# Binding an Agenet domain: aromatic rings among acids

How can a small protein cover greasy aromatic rings while also satisfying the acidic side chains around them? Rings favor close nonpolar contact, whereas carboxylates need water or polar partners. This site, on an Agenet domain-containing protein from Pentapetalae, presents both to an 89-residue helical minibinder.

Target: MRPPRKRVDFSRGDKVEICSNEEGFLGSYYPATVVSRLDNGLYVVRYDTLLEDDASFQPLTETLFPKELRPHPPRVPRTHFALHQCVDAFDNDGWWLGQITGKKDGEHYYVYFSTTNEEIAYHVSGIRVHHEWSHGEWVLSN

Starting binder: MSKLKLRILQKGLHNYAGSPIGEIETIKKLSKMFSKEKIIEVVEERIEELEEFINGENPEDEEYRSPENIVKAEEALKRLKALLEILKQ

Computed backbone of the complex, before any changes:
């Protein structure tokens, strides 16, 4: 017997991330804040860094299904990452899933992205431990 | 296409067009994320917006139409038109 699915509702002001399943965006997580929950169960969010256009100061907003959102993951302070550790690297205004493949220097690590077959160096401040959100629970990767 | 995905493409093309060199690496990155057809579509929309700005067709643009900004818009337009030619063959 499969355990029941845990339902998670978000409230105005909650810090969330957008988990896009669109082509080219799988494994990306874009920080946002919940603006409102609509009567039909959809959420309006505003993105934390993206703007409506290049001349605007208005944050980008979008109406999304609940399944496209996850809570902001736990903050895990760290100064070091292990070889092959699953991490997210911040690039293009969002977090992108990859794996540690080496250390460039004291403050930079190489991250490999299997989707594009690229290895890119990032400063530690732009890297975080990867967490999966599944059925209302955080699941550690590795 | 979601607003998120569209906005990322628009921002990338804006940054490309605003660079004095017009970095090819930016376009290579966008090509890994977006189809050629979608890139062409958004480039064409941006060209139209720049032409409207340069020609003074939108009253909302008036306070931003300094001589320096018009020159920047003309340079961005030139770069995007060249890119469009490459994308269309």
């Amino acid at each position: 017997m499969r355990p029941p699915r845990k339902r998670v509702d978000f409230s105005r002001g909650d810090k969330v991330e957008i988990c896009s399943n669109e082509e080219g965006f799988l494994g990306s997580y874009y920080p946002a804040t919940v603006v409102s929950r609509l009567d039909n169960g959809l959420y309006v969010v505003r993105y934390d860094t993206l703007l409506e256009d290049d001349a605007s100061f208005q944050p980008l907003t979008e109406t999304l299904f609940p399944k496209e959102l996850r809570p902001h993951p736990p903050r895990v302070p760290r100064t070091h990452f292990a070889l092959h550790q699953c991490v997210d690297a911040f690039d293009n205004d969002g977090w992108w899933l990859g794996q540690i493949t080496g250390k460039k220097d004291g403050e930079h690590y190489y991250v490999y992205f299997s989707t594009t077959n690229e290895e890119i160096a990032y400063h530690v401040s732009g890297i975080r431990v990867h967490h999966e959100w599944s059925h209302g629970e955080w699941v550690l990767s590795n | 296409m979601s607003k998120l995905k569209l906005r990322i493409l628009q921002k990338g093309l804006h940054n490309y067009a605003g660079s004095p060199i017009g970095e090819i690496e930016t376009i290579k990155k966008l090509s890994k994320m977006f189809s050629k057809e979608k890139i062409i579509e958004v480039v064409e929309e941006r060209i139209e917006e720049l032409e409207e700005f340069i020609n003074g067709e939108n009253p909302e643009d008036e306070e931003y139409r300094s001589p320096e900004n018009i020159v920047k818009a003309e340079e961005a337009l030139k770069r995007l038109k060249a890119l469009l030619e490459i994308l269309k063959q």

All structures and binding outcomes here are predictions, with no experimental measurements behind them. Each mutant is compared with the parent, the best design so far, and replaces it only if predicted to be better.

## 1. Positions 14 and 33

Binder H14 touches target D54, and binder M33 lies against target F25 and W96. After H to R at position 14 and M to I at position 33, does the binder bind more or less avidly?

Result: Far less avidly, by prediction. No reliable bound arrangement emerges. Branched isoleucine may fit the rings less well than flexible methionine, but either change could be responsible.

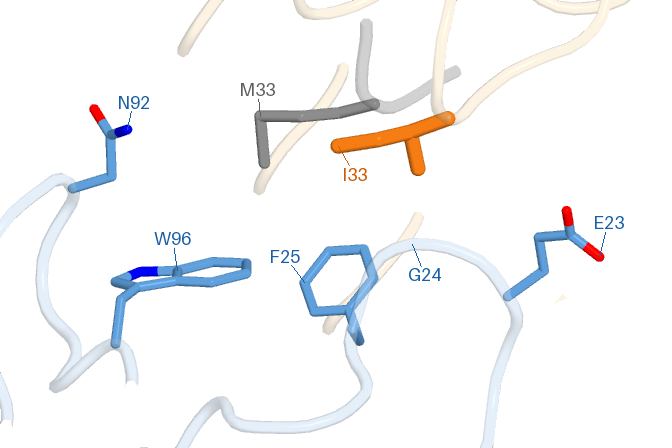
M to I at position 33 near target F25, N92 and W96, with the old side chain gray, the new one orange and target residues blue. Dashes in these pictures mark polar contacts in a single prediction; only those that persist from model to model count as bonds in the text.

## 2. Positions 38 and 64

Binder K38 and Y64, in helices 3 and 4, make no lasting target contact. Would K to Q at position 38 and Y to E at position 64 strengthen the grip?

Result: Yes, predicted binding strengthens, and this mutant becomes the parent. Neither new residue engages the target, so contacts do not explain the gain.

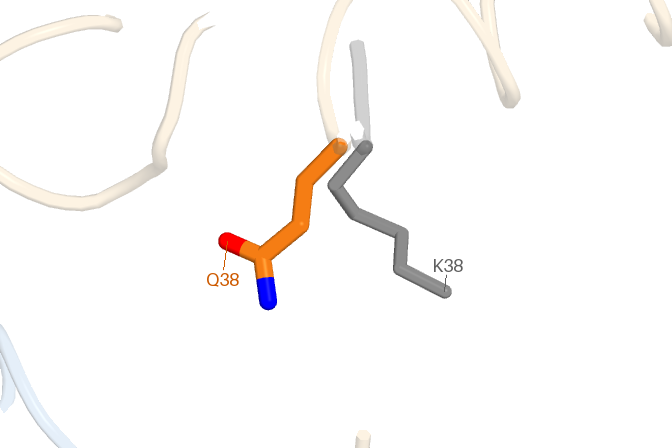
K to Q at position 38, with no target residue close enough to draw.

## 3. Positions 14 and 33

Suppose H to Y at position 14 replaces the binder's contact with target D54, and M to Q at position 33 its contact with target F25 and W96. Is that an upgrade?

Result: No, a large predicted downgrade. Binder Y14 still touches target D54. Binder Q33 hydrogen-bonds to the target's G24 backbone but leaves the rings, and binder K32 loses its salt bridge to target E118. A polar amide is probably a poor substitute for methionine's nonpolar surface.

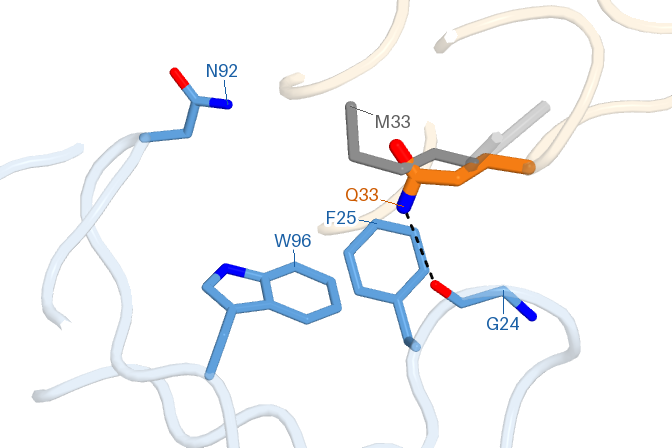
M to Q at position 33 near target G24, F25 and W96.

## 4. Positions 5 and 8

In helix 1, binder K5 rests against target E22 and F25 and hydrogen-bonds to the E23 backbone. Binder I8 meets target F25, Y30 and L50. After K to Y at position 5 and I to S at position 8, is binding more or less avid?

Result: Much less avid, the prediction suggests, with no dependable placement. Tyrosine removes a positive charge beside acids, and serine is probably too small and polar for the greasy patch.

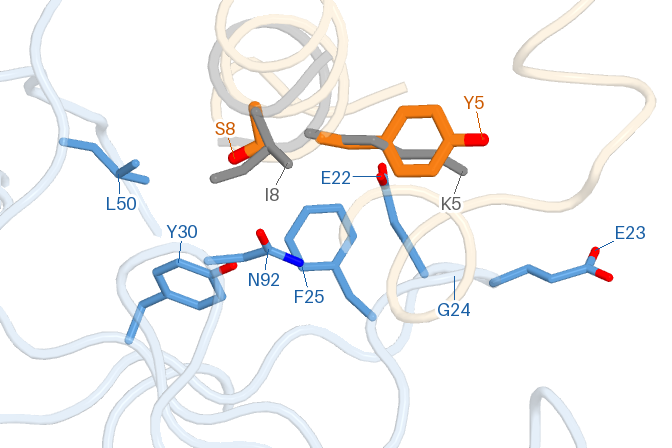
K to Y at position 5 and I to S at position 8 near target E22, F25, Y30 and L50.

## 5. Positions 3 and 8

Binder K3 forms a salt bridge with target E52, touches L60 and E62, and hydrogen-bonds to T61 and E62. Binder I8 covers the F25 patch. Would K to R at position 3 and I to M at position 8 tighten the grip?

Result: No, the modelled grip weakens sharply. Binder R3 preserves lysine's contacts, but M8 trades target Y30 and L50 for N92, keeping F25, which binder L4 now also touches. Isoleucine's shape therefore seems to matter beyond its greasiness.

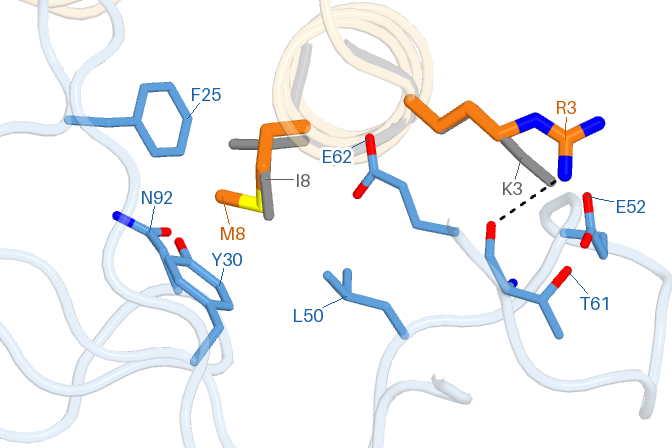
K to R at position 3 and I to M at position 8 near target E52, E62, F25 and N92.

## 6. Positions 4 and 7

Binder L4 sits against target Y30 and Y47, its backbone hydrogen-bonded to E62. Binder R7 pairs with target D54, touches D53 and L60, and hydrogen-bonds to the L51 backbone. Are L to F at position 4 and R to E at position 7 an upgrade?

Result: No, a steep computed downgrade. Binder F4 additionally reaches target S20, F25 and L50, yet binder positions 2 to 4 lose backbone hydrogen bonds. Binder E7 retains the bond to target L51 but loses the salt bridge. The ring may displace the helix's start, while glutamate brings negative charge to an acidic loop.

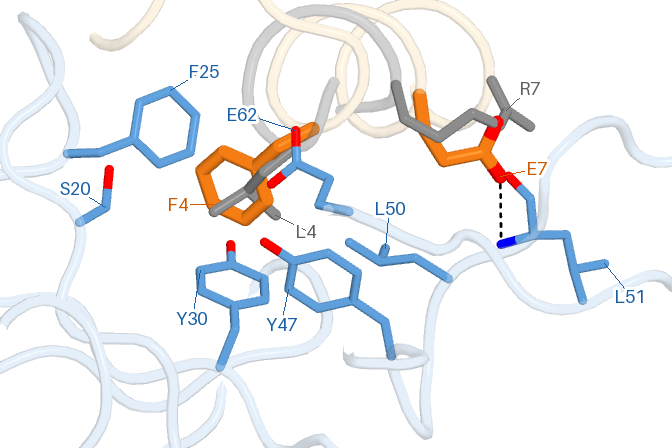
L to F at position 4 and R to E at position 7 near target Y30, Y47, L50 and L51.

## 7. Positions 11 and 75

Binder K11 forms a salt bridge with target D93, while binder E75, in helix 5, has no steady partner there. After K to I at position 11 and E to K at position 75, does avidity rise or fall?

Result: It is predicted to rise, making this the parent. Binder I11 only grazes target L50 and D93, and K75 stays unengaged. However, binder R7 gains contact with target E52 and a hydrogen bond to the D53 backbone, while binder H14 now hydrogen-bonds to target D54. Better seating along this loop may outweigh the lost salt bridge.

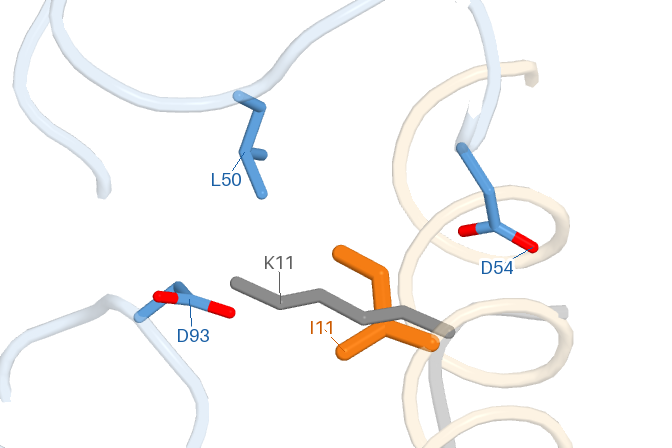
K to I at position 11 near target L50, D54 and D93.

## 8. Positions 18, 24, 34 and 57

Of these binder residues, only loop residue F34 holds a target contact, with F25. Would G to N at position 18, I to E at position 24, F to Y at position 34 and E to D at position 57 strengthen binding?

Result: Yes, computed binding improves, and all four changes carry forward. Binder Y34 keeps an aromatic ring against target F25, and the others remain unengaged. The contacts leave the gain unexplained.

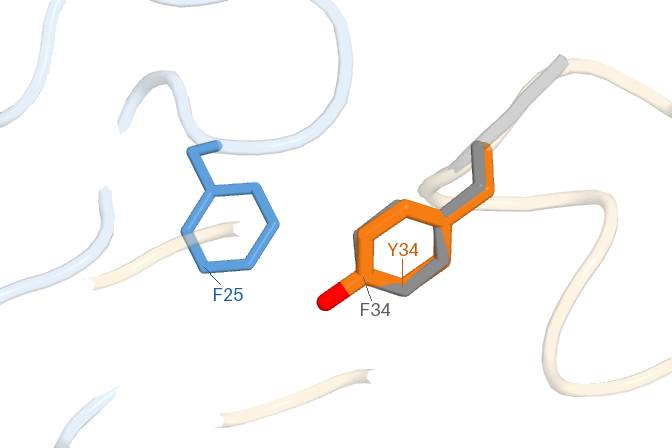
F to Y at position 34 beside target F25.

## 9. Positions 4 and 7

Binder L4 touches target Y30 and Y47, and binder R7 grips the loop from target L51 to D54. Would L to F at position 4 with R to K at position 7 be an upgrade?

Result: No, a major predicted downgrade, with no trustworthy complex. Lysine keeps the charge but lacks arginine's broad hydrogen-bonding group. Phenylalanine's bulk could equally be responsible.

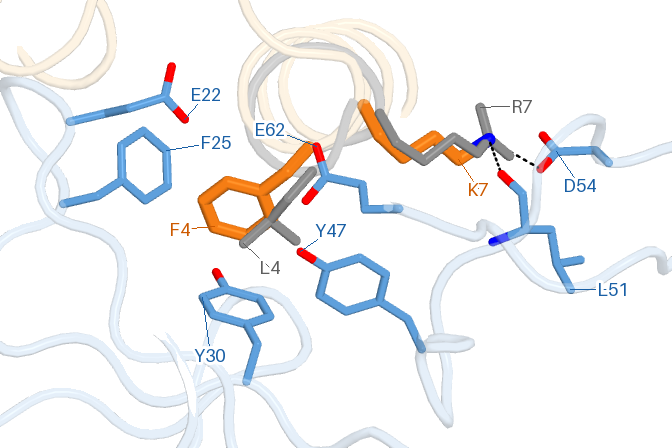
L to F at position 4 and R to K at position 7 near target Y30, Y47, L51 and D54.

## 10. Positions 4 and 33

Binder L4 meets target Y30 and Y47, while binder M33 now touches target N92 alongside F25 and W96. After L to R at position 4 and M to I at position 33, is binding more or less avid?

Result: Far less avid, as modelled, and the binder's placement is uncertain. Arginine may be costly to bury where leucine sat, though the isoleucine change clouds the attribution.

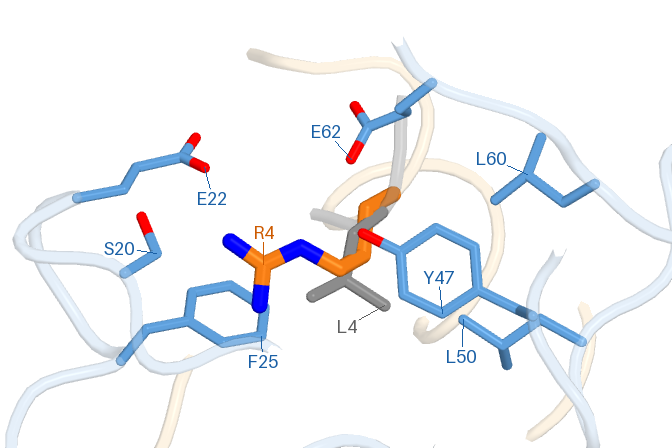
L to R at position 4 near target F25, Y47 and E62.

## 11. Positions 4 and 33

Binder L4 and M33 both rest on target aromatic rings. Would L to F at position 4 and M to I at position 33, both nonpolar replacements, strengthen the grip?

Result: No, the predicted grip is much weaker. Binder F4 adds target F25 and L50, but I33 loses N92. Binder K3 loses target E62, and binder R7 loses its bond to the target's D53 backbone. Extra greasy contact apparently cannot compensate for disturbed polar contacts.

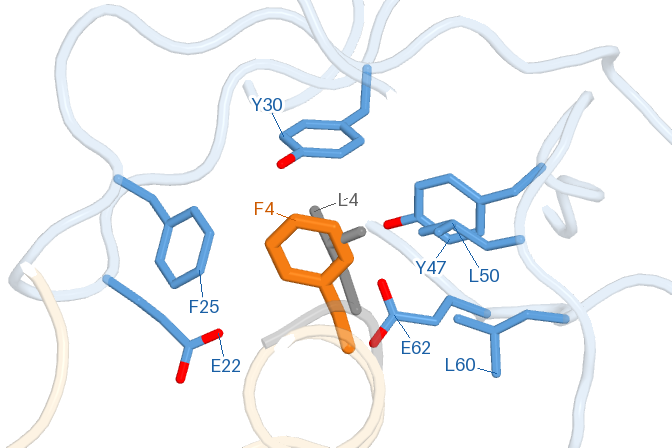
L to F at position 4 near target F25, Y30, Y47 and L50.

## 12. Positions 5 and 8

Binder K5 and I8 both touch target F25. Suppose K to R at position 5 and I to W at position 8 are introduced. Is that an upgrade?

Result: No, a large computed downgrade, without a credible docking arrangement. Arginine preserves the charge, so tryptophan crowding the patch is the likelier, though unproven, cause.

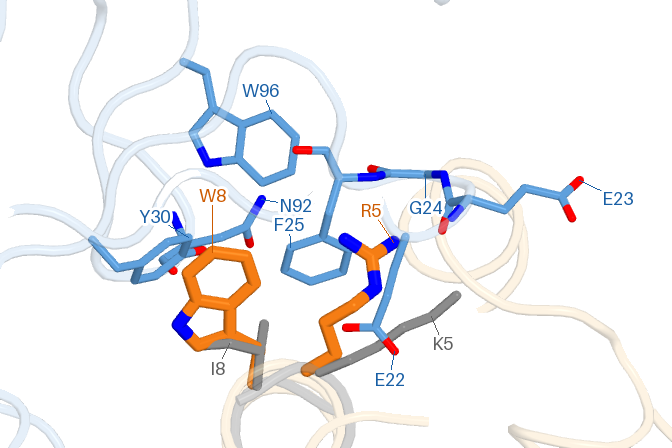
I to W at position 8 and K to R at position 5, overlaid on the parent's pose near target E22, F25 and Y30.

## 13. Positions 5, 8, 10 and 32

Binder K5 and I8 flank target F25, binder Q10 brushes target E52, and binder K32 touches target T116 and pairs with E118. After K to Y at position 5, I to W at position 8, Q to H at position 10 and K to Y at position 32, does avidity rise or fall?

Result: Predicted avidity falls sharply, and no convincing complex forms. Added bulk and lost positive charge are both plausible causes.

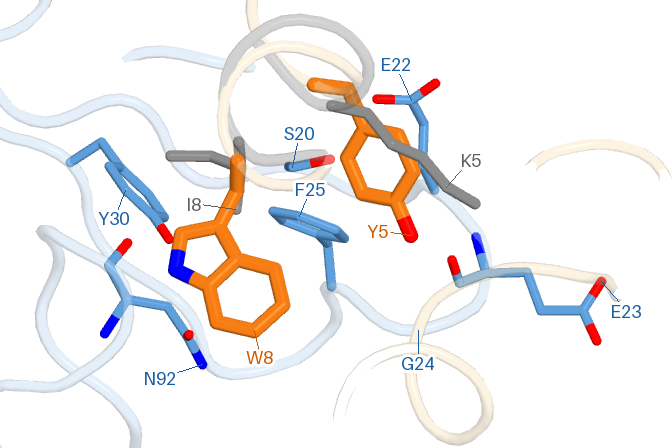
I to W at position 8 and K to Y at position 5, overlaid on the parent's pose near target E22, F25 and Y30.

## 14. Positions 4 and 5

Binder L4 touches target Y30 and Y47, and binder K5 touches target E22, E23 and F25. Would L to E at position 4 and K to R at position 5 tighten the grip?

Result: No, the expected grip is far weaker, with placement unresolved. Glutamate probably suits neither the rings nor nearby target E62.

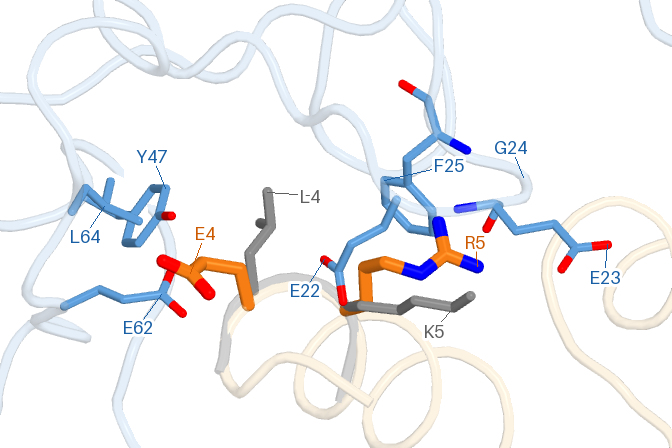
L to E at position 4 and K to R at position 5, overlaid on the parent's pose near target E22, Y47 and E62.

## 15. Positions 2, 5, 7 and 32

Binder S2 hydrogen-bonds to target E22, while binder K5, R7 and K32 meet target E22, D54 and E118, respectively. Consider S to R at position 2, K to D at position 5, R to Y at position 7 and K to V at position 32. Is this an upgrade?

Result: No, a severe predicted downgrade, with no reliable binding geometry. Stripping positive charges from beside the target's acids probably contributes.

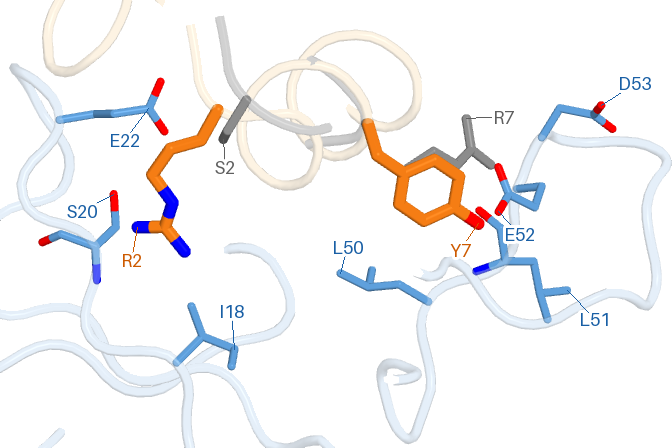
R to Y at position 7 and S to R at position 2, overlaid on the parent's pose near target E22, L51 and D53.

## 16. Positions 4 and 33

Binder L4 adjoins target Y30 and Y47, and binder M33 adjoins target F25, N92 and W96. After L to W at position 4 and M to Q at position 33, is binding more or less avid?

Result: Much less avid, by prediction, and no clear pose emerges. Tryptophan may be too large and glutamine too polar.

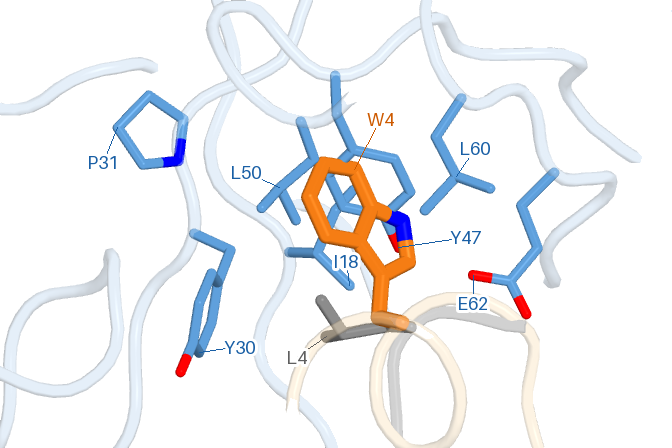
L to W at position 4, overlaid on the parent's pose near target Y30, Y47 and L50.

## 17. Positions 7, 10, 32 and 33

Binder R7 and Q10 face the target's E52 loop, while binder K32 and M33 meet target E118 and W96, respectively. Would R to M at position 7, Q to P at position 10, K to M at position 32 and M to L at position 33 strengthen binding?

Result: No, modelled binding weakens greatly, with no dependable pose. Methionines cannot form salt bridges, and proline may break helix 1, so little can be inferred about leucine.

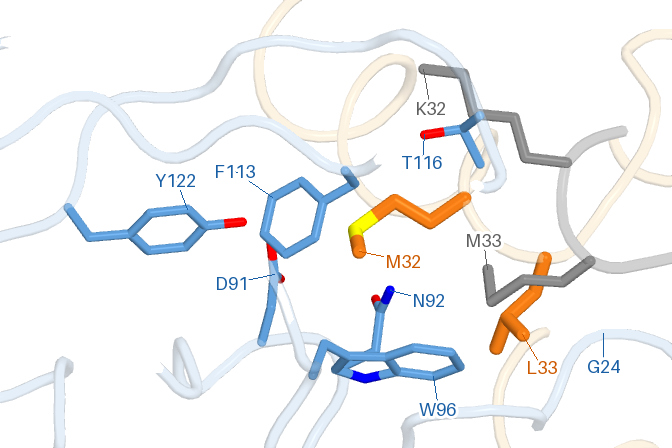
K to M at position 32 and M to L at position 33 near target N92, W96 and T116.

## 18. Positions 14 and 32

Binder H14 hydrogen-bonds to target D54, and binder K32 touches target T116 and pairs with E118. Would H to R at position 14 and K to N at position 32 be an upgrade?

Result: No, the prediction is more of a wash, and the parent stays. Binder R14 gains a salt bridge to target D54, while binder N32 keeps only target T116. Binder R7 loses its bond to the target's D53 backbone, and binder M33 loses target N92. Gains and losses may cancel. Arginine's tolerability here suggests that position 33 drove mutant 1's decline.

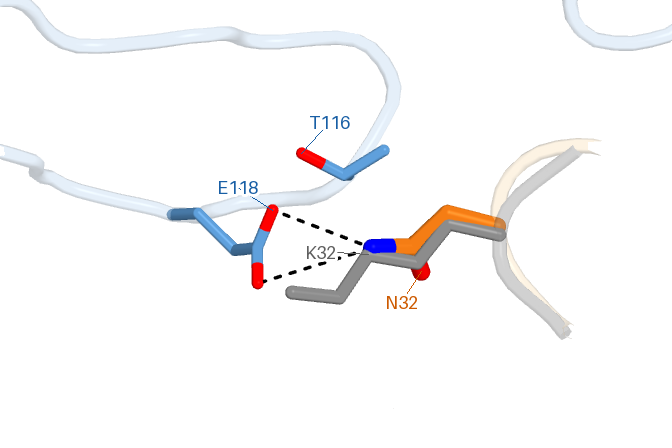
K to N at position 32 near target T116 and E118.

## What this target wants

The best design is mutant 8, which also carries the changes from mutants 2 and 7. It is predicted to bind far better than the starting design, with a confidently modelled interface.

Final binder: MSKLKLRILQIGLHNYANSPIGEEETIKKLSKMYSKEQIIEVVEERIEELEEFINGDNPEDEEERSPENIVKAEKALKRLKALLEILKQ

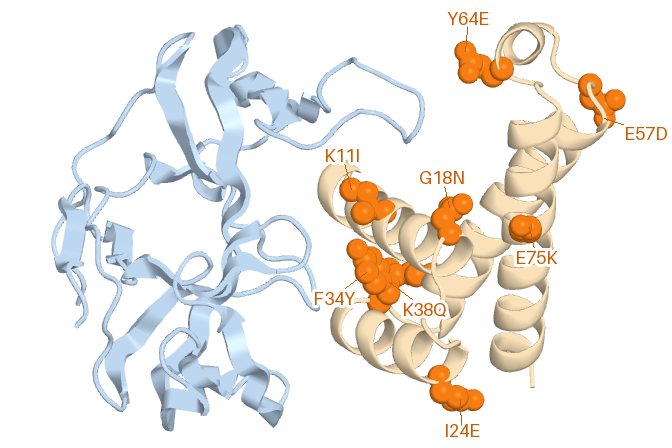
The final complex, with the target pale blue, the binder pale orange and side chains that differ from the start as orange spheres.

The predictions favor moderately sized nonpolar side chains against the target's rings: binder L4 at Y30 and Y47, I8 at F25, Y30 and L50, and M33 at F25 and W96. Binder position 34 accepts either phenylalanine or tyrosine beside target F25.

Around this core, they favor hydrogen-bond donors and positive charges: binder S2 and K5 at target E22, K3 at E52 and E62, R7 along L51 to D54, and histidine or arginine at position 14 beside D54. The salt bridges from binder positions 11 and 32 appear dispensable.

They argue against large rings or charges at binder position 4, reshaping positions 8 and 33, and replacing R7. Because changes always come in groups, each preference remains an inference. The predicted gains all come from mutants that leave these core residues intact.